# Reshaping a nanobody against a DUF3800 protein

A tryptophan in a loop of the target, a DUF3800 domain-containing protein from Lactobacillus, sits among several side chains of the starting nanobody.

Target: MELFVYSDESGVFDKAHNEIFVFGGVLFLSKQDKDIAARKYKHVEKIVRKNEHKDNFYELKATTVNFKDRNKIYRSLNKLEKFGVVVHQQRILEKIFENKKSKQRYLDYAYKICLKRKLQYLIKNNNIDPQEVTGIHVFADEHTTATNGRYELQEALEQEFKHGTYNWDYSKFFEPLFPNLENVEVSYCNSEKITLIRAADITANKLYRSILKNKESELSKHNNFHIIHLP

Starting nanobody: EVQLVESGGGQVETGGSLRLSCQASGSTDNIYAEAWFRQRPGKEREFVATINHFTDETTYGSSVKGRFTISRDNAKSTVYLQMNSLKPEDTAVYYCYAQGIRRNSWGQGTQVTVSS

The predicted pose of the binder on its target:
């Protein structure tokens, strides 16, 4: 089976601006399920554009849609497998923020751990058989991070899922999470062209706002939004 | 790639102290975290201590907490394990481990023997 992951960020990775930074996204266990979800999301977008008197090409981003429309779009994602990480920036060494490369390395690390926890949750709940996973396809918004991190993130995910690693939260070694994993691909995508990147934008924004309002517990009511906190 | 070389192992009496060193070379800027593990005779390799390179936060195995201290010297690309109040059950081969972006790396191990 092949896994499909769509992700975006919310907030600014900078101690001066925000206390938190967020990655958020949606995950699919088959191409068919992601294609169905994309069509349903486009349909919701058409309804919102019509109600707001926008043309068919107007991009509905979390930062530009009003609160009512943003919540309507988010509710369309209720049944999807969602994931996210909340980064508490004050707990990170100042030197990490001193240059673009060190910031990118932390963000790749945070992304990797976030995705690992979601996949471990799905394995624990028997939603996926780790022996049957042969491919992981990650799609991220092209405007979120420096492009130099593309190959570093892909290699970090390969190391984590194909080759095995130490798990800091459980203080133990894991065998490779997916022993038959053949391919890990990371693609940076334009949200104007890729529907489920826009869904990830809405998801990441919802997580960010919910943390700020102390409403994180409301995100877990369908037991399909796995959220972690880092460091 | 990252290479790890442990040193500082040896024989010490119960209640004594040792300091282990792990020097990293190669692509050390890619390391997320470094850790110490140990393998006691007839046992599986077990976690001892770790230090996170992003936060300097440390975590310890329950059997060594309060007696062992992990620390890092960035300028020397070196991680230390200060082992105090040593017990015979601390006798093991101690391994350095680095978790990085592209690869995880192990050292060759250094023997620590605590005599009665």
């Amino acid at each position: 089976m092949e896994l499909f992951v769509y992700s975006d960020e919310s907030g600014v990775f900078d101690k001066a601006h925000n206390e938190i930074f967020v990655f958020g996204g949606v995950l699919f266990l088959s191409k068919q399920d992601k294609d169905i979800a994309a069509r349903k999301y486009k349909h919701v977008e058409k309804i919102v554009r019509k109600n707001e008197h926008k043309d068919n090409f107007y991009e509905l981003k979390a930062t530009t849609v009003n609160f009512k429309d943003r919540n309507k779009i988010y509710r369309s994602l209720n049944k999807l497998e969602k994931f996210g990480v909340v980064v508490h920036q004050q707990r990170i060494l100042e030197k990490i923020f001193e240059n673009k490369k060190s910031k990118q390395r932390y963000l790749d690390y945070a992304y990797k751990i976030c995705l690992k926890r979601k996949l471990q949750y799905l394995i624990k709940n028997n939603n996926i058989d780790p022996q049957e996973v042969t491919g992981i396809h990650v799609f991220a918004d092209e405007h979120t991070t420096a492009t130099n991190g593309r190959y570093e993130l892909q290699e970090a995910l390969e190391q984590e899922f194909k080759h095995g690693t130490y798990n800091w939260d459980y203080s133990k070694f894991f065998e490779p999470l997916f022993p038959n994993l053949e391919n890990v691909e990371v693609s940076y995508c334009n949200s104007e062209k890729i529907t489920l990147i826009r869904a990830a934008d809405i998801t990441a924004n919802k997580l960010y706002r919910s943390i700020l309002k102390n409403k994180e517990s409301e995100l877990s009511k369908h037991n399909n939004f796995h959220i972690i906190h880092l460091p | 790639e990252v290479q790890l070389v442990e040193s500082g192992g040896g024989q010490v009496e119960t209640g004594g102290s040792l300091r282990l060193s792990c020097q990293a070379s190669g692509s050390t800027d890619n390391i997320y975290a470094e850790a110490w593990f140990r393998q006691r005779p007839g046992k599986e390799r077990e976690f001892v201590a770790t230090i996170n390179h992003f936060t300097d936060e440390t975590t310890y195995g329950s059997s060594v907490k309060g007696r062992f201290t992990i620390s890092r010297d960035n300028a020397k690309s070196t991680v230390y394990l200060q082992m105090n109040s040593l017990k015979p059950e601390d006798t093991a081969v101690y391994y350095c481990y680095a978790q990085g972006i592209r690869r995880n790396s192990w050292g060759q191990g250094t023997q620590v023997t605590v005599s009665s």

That tryptophan is W168, and the site also includes the target's helical residues I96, R105, Y106 and Y109. Numbering runs sequentially along each chain, without an antibody scheme. All structures and binding effects here are computed rather than measured, and may be mistaken. Each design modifies the working design, the best so far.

Design 1. The I101→L + R102→I variant is predicted to bind more strongly than the starting nanobody. In CDR3, I101 packs only against target R105, whereas leucine also reaches D108, Y109 and A156. I102 still rests on target E155 but gives up the salt bridge. Leucine's broader packing plausibly outweighs that loss, and both replacements are carried forward.

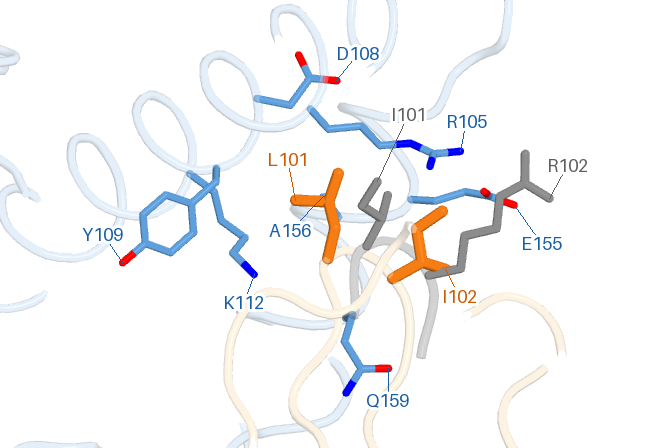
I101→L + R102→I near target R105, D108, Y109, E155 and A156, with old side chains gray, new ones orange and target residues blue. Only one of the repeated predictions is pictured each time, with dashes for its possible hydrogen bonds; the text goes by what most predictions agree on, which may be fewer bonds.

Design 2. After F54→M + Y97→H, the binder is expected to hold on far more loosely than the working design. F54 in CDR2 ordinarily lies against target I96, Y106 and Y109, and Y97 in CDR3 against Y166, W168 and F173. The variant cannot be placed reliably, perhaps because two aromatic contact patches are disturbed at once.

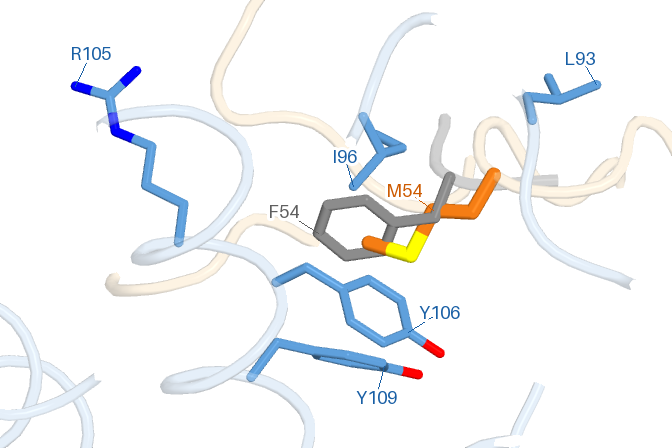
F54→M beside target L93, I96, Y106 and Y109.

Design 3. F54→R + T59→S + R103→Y appears to impair predicted binding severely, and no dependable pose emerges. Binder T59 has no stable target contact to lose, and R103 only grazes target Q159. Suspicion therefore falls on putting a charge where F54 meets hydrophobic side chains.

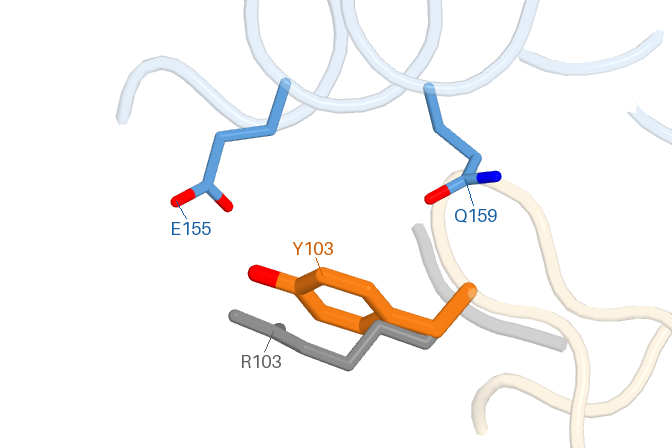
R103→Y, laid onto the earlier pose, near target E155 and Q159.

Design 4. Carrying T59→W + Q99→L, the nanobody binds less well than the working design in the model. Q99 in CDR3 hydrogen-bonds to target T165, W168 and the Y166 backbone. Leucine retains the packing on W168, but its side chain cannot form these bonds, a likely cost. Binder Y97 also loses contact with target Y166 and W168, while W59 finds no lasting partner.

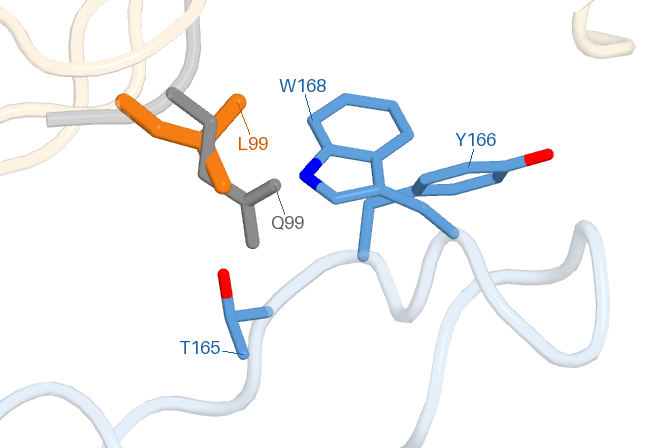
Q99→L beside target T165, Y166 and W168.

Design 5. For Y32→F + L101→F, computed binding is weaker than that of the working design. F32 in CDR1 still meets target Y109 but lacks the hydroxyl that bonds to K112. F101 keeps target R105 and Y109 while losing D108 and A156, suggesting that a flat ring fits less well than leucine. Either replacement could be responsible.

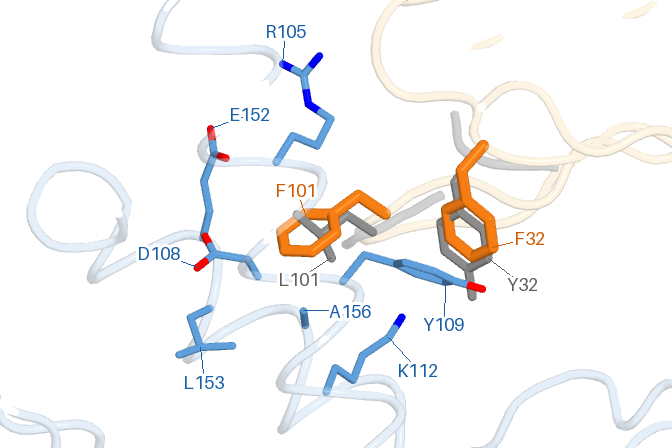
Y32→F + L101→F among target R105, D108, Y109, K112 and A156.

Design 6. After T50→W + H53→W, the modelled grip is looser than the working design's. Neither CDR2 tryptophan gains a partner: position 50 still meets target W168, and 53 still skims L93, K95 and I96. Binder N74 gains a hydrogen bond to target K95, but binder Y97 loses Y166 and W168, so the added bulk may unsettle other packing.

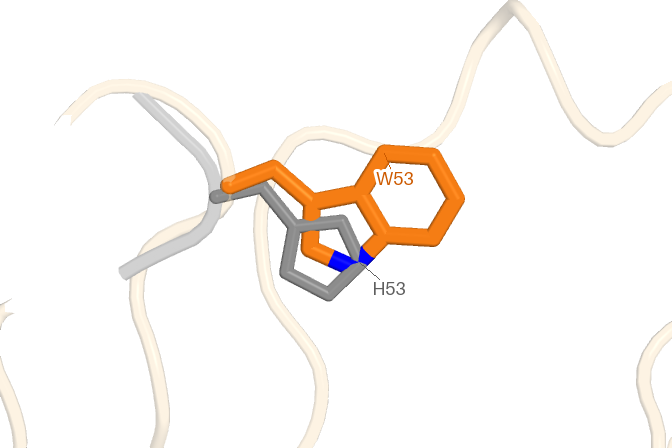
H53→W, with no target residue close enough to draw.

Design 7. F54→M + R103→I is predicted to impair binding. Methionine preserves the backbone hydrogen bond with target L93 and the packing on I96 and Y106, but misses Y109, which may need a ring to reach it. I103 loses a faint contact with target Q159, and binder F37 and Q99 each lose a contact too, so the cause is uncertain.

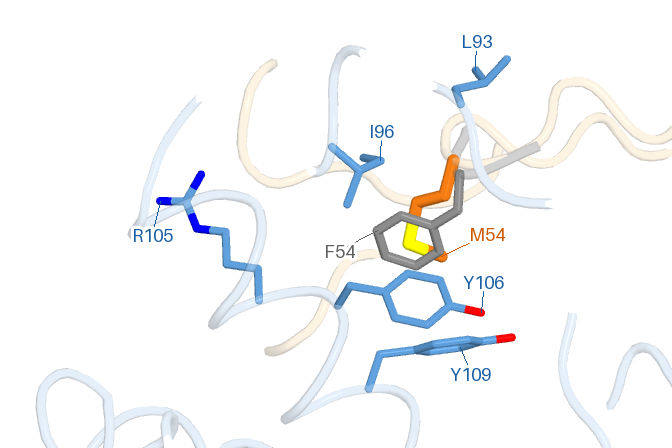
F54→M near target L93, I96, Y106 and Y109.

Design 8. Carrying D29→V + Y32→R, the binder falls far below the working design in predicted binding, and its placement is unreliable. D29 in CDR1 normally forms a salt bridge with target R105, while Y32 engages Y109 and K112. Removing a negative charge and adding a positive one probably suits this basic patch poorly.

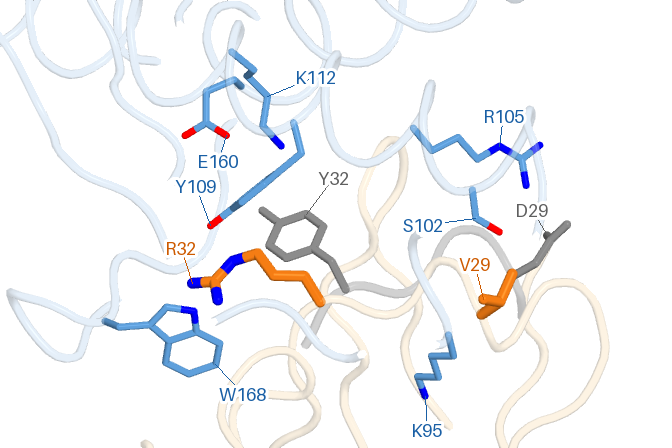
D29→V + Y32→R near target R105, Y109 and K112.

Design 9. The T59→M + Q99→F variant has weaker expected binding than the working design. Phenylalanine lies against target Y166 and W168 but forfeits glutamine's hydrogen bonds, and M59 makes no stable contact. As with leucine at 99, binder Y97 loses target W168, hinting that hydrophobic residues here disturb the local fit.

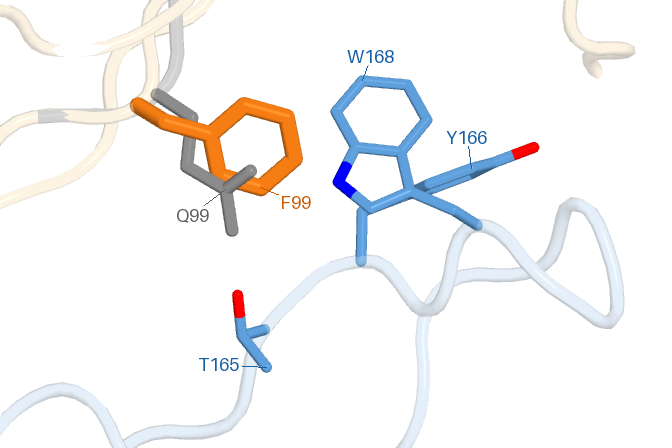
Q99→F beside target T165, Y166 and W168.

Design 10. After H53→V + D56→V + T59→M, the binder is predicted to hold on more loosely than the working design. Within CDR2, V53 loses glancing contacts with target K95 and I96, V56 keeps the packing on L93, and M59 brushes W168. These small shifts do not clearly explain the result.

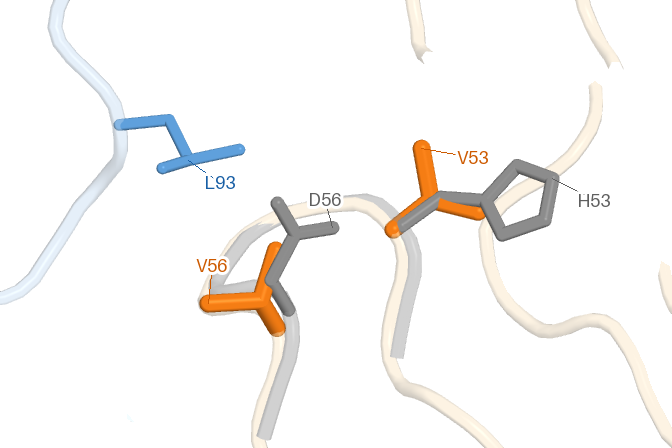
H53→V + D56→V near target L93.

Design 11. A33→M + F54→Y appears to improve computed binding. M33 in CDR1 meets target W168 as alanine does, and Y54 keeps all of phenylalanine's partners, while binder D29 loses a backbone hydrogen bond to target R105. Methionine may cover the tryptophan more fully, though the contacts do not account for the gain. Both replacements join the working design.

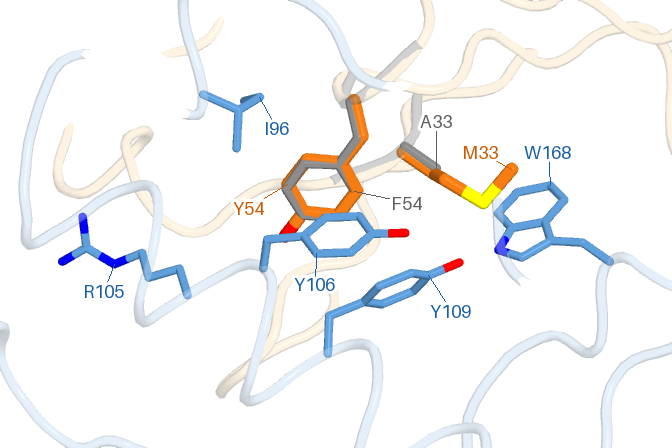
A33→M + F54→Y with target I96, Y106, Y109 and W168.

Design 12. Carrying G100→F + L101→G + R103→K, the binder is greatly impaired in modelled binding relative to the working design, with no trustworthy pose. Glycine removes the side chain that contacts target R105, Y109 and A156, while a ring at 100 may crowd target K112 or bend CDR3.

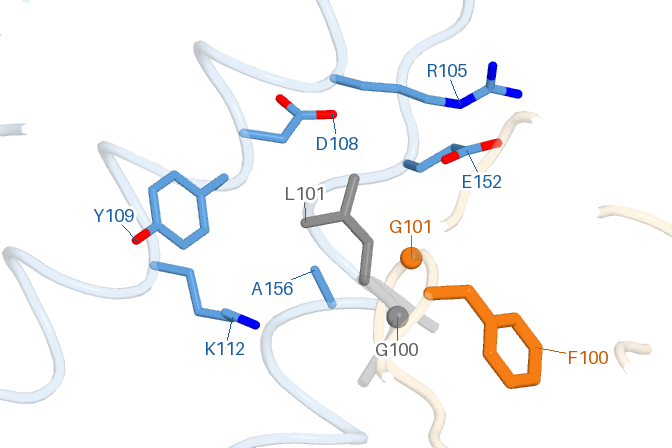
G100→F + L101→G, laid onto the earlier pose, near target R105, Y109, K112 and A156.

Design 13. For N30→E + N52→F + H53→L, predicted binding is stronger than that of the working design. F52 in CDR2 packs against target Y109, where asparagine has no stable contact. E30 in CDR1 settles against the oppositely charged target R105, and L53 stays peripheral. Elsewhere, binder R72 no longer sits close to the like-charged target K95, and binder Q99 trades its T165 hydrogen bond and W168 contact for packing on T165. Several effects may contribute, and all three replacements are kept.

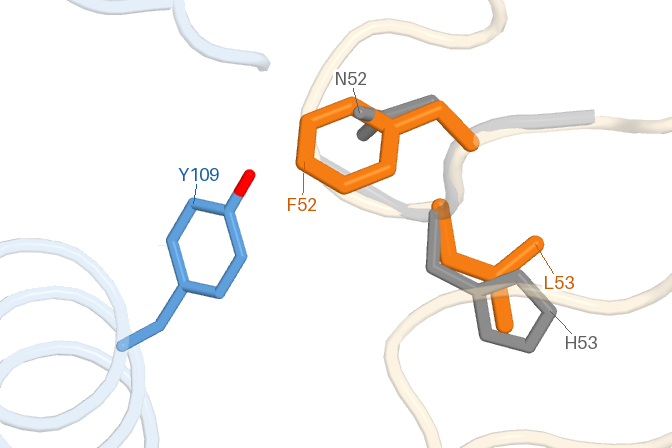
N52→F + H53→L near target Y109.

Design 14. After D29→S + Y97→N + L101→Y, the expected hold is far looser than the working design's. S29 loses the salt bridge to target R105, and N97 loses W168. Y101 gains hydrogen bonds to target D108 and the L153 backbone but leaves R105 and Y109. The new bonds apparently cannot repay the lost packing and charge pairing.

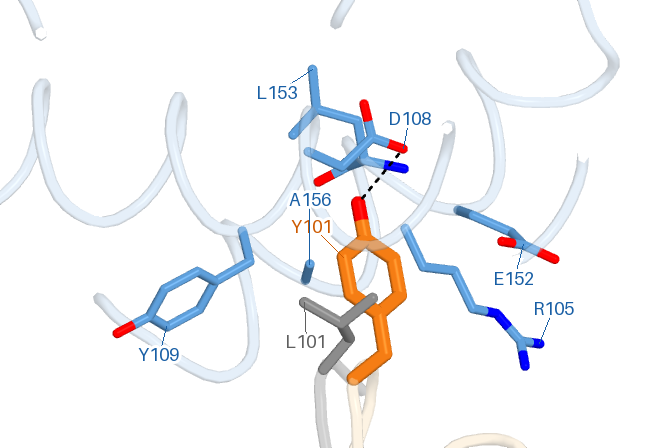
L101→Y among target R105, D108, Y109, E152, L153 and A156.

Design 15. T50→S + Y54→H + L101→I is computed to impair binding sharply. S50 and H54 keep their partners, although one is smaller than before and the other more polar. I101 again reaches only target R105, losing D108, Y109 and A156. This suggests that where the side chain branches matters, though the other replacements may share the blame.

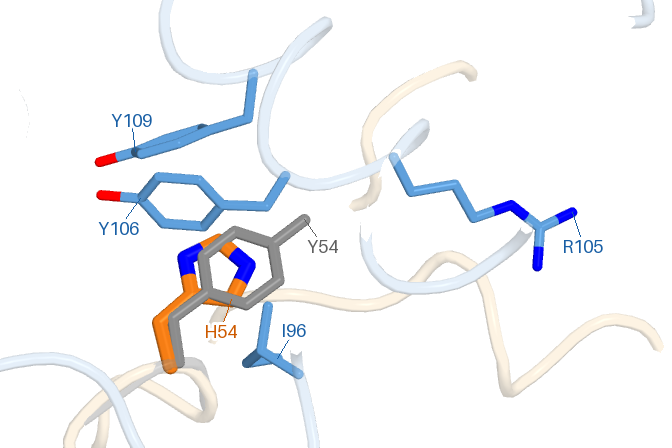
Y54→H beside target I96, R105, Y106 and Y109.

Design 16. Carrying F52→I + R103→G, the nanobody is predicted to bind less well than the working design. Isoleucine loses the contact with target Y109, while position 103 still grazes Q159. The missing aromatic packing is the likelier cause.

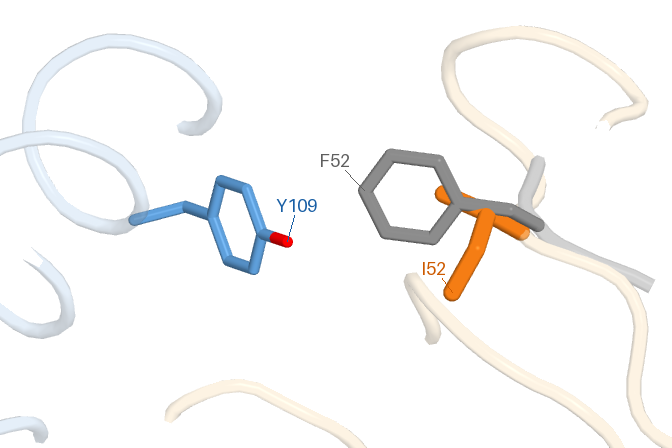
F52→I near target Y109.

Design 17. The L53→M + L101→W variant has far weaker modelled binding than the working design and cannot be positioned with confidence. Binder L53 only skims the target, whereas L101 nestles among target R105, D108, Y109 and A156. Tryptophan is probably too large for that space.

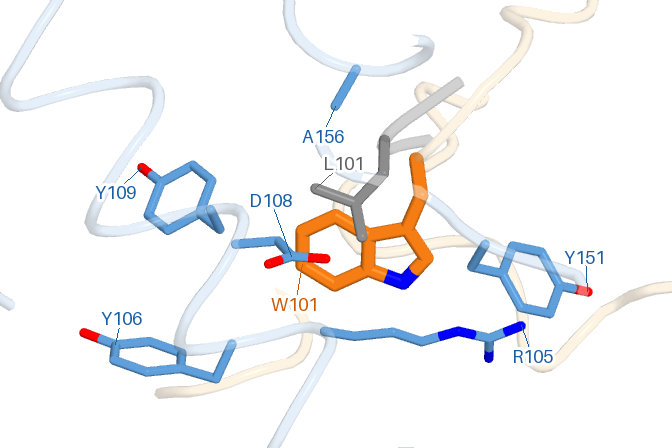
L101→W among target R105, D108, Y109 and A156.

The best overall is design 13, which accumulates N30→E + A33→M + N52→F + H53→L + F54→Y + I101→L + R102→I. Its interface is confidently modelled, and its predicted binding is far stronger than the starting nanobody's.

Final nanobody: EVQLVESGGGQVETGGSLRLSCQASGSTDEIYMEAWFRQRPGKEREFVATIFLYTDETTYGSSVKGRFTISRDNAKSTVYLQMNSLKPEDTAVYYCYAQGLIRNSWGQGTQVTVSS

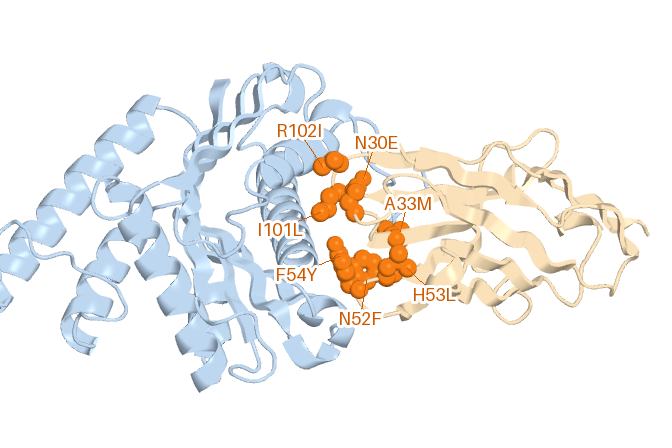
The final complex, with the target pale blue, the binder pale orange and side chains that differ from the start as orange spheres.

Because replacements come in groups, each position's preference is an inference. Against the target's helices, the predictions favor leucine at binder position 101 and aromatic rings around target Y109: tyrosine at 32, phenylalanine at 52, and tyrosine or phenylalanine at 54. They also favor acidic residues at binder 29 and 30, facing target R105.

Around target W168 and its loop, the predictions favor binder M33, T50 and Y97, supported by framework F37 and F47, with glutamine retained at 99. They disfavor aromatic, β-branched or absent side chains at binder 101, hydrophobic replacements at 99, the loss of the six-membered rings at 52, 54 or 97, and added positive charge facing target R105 and K112.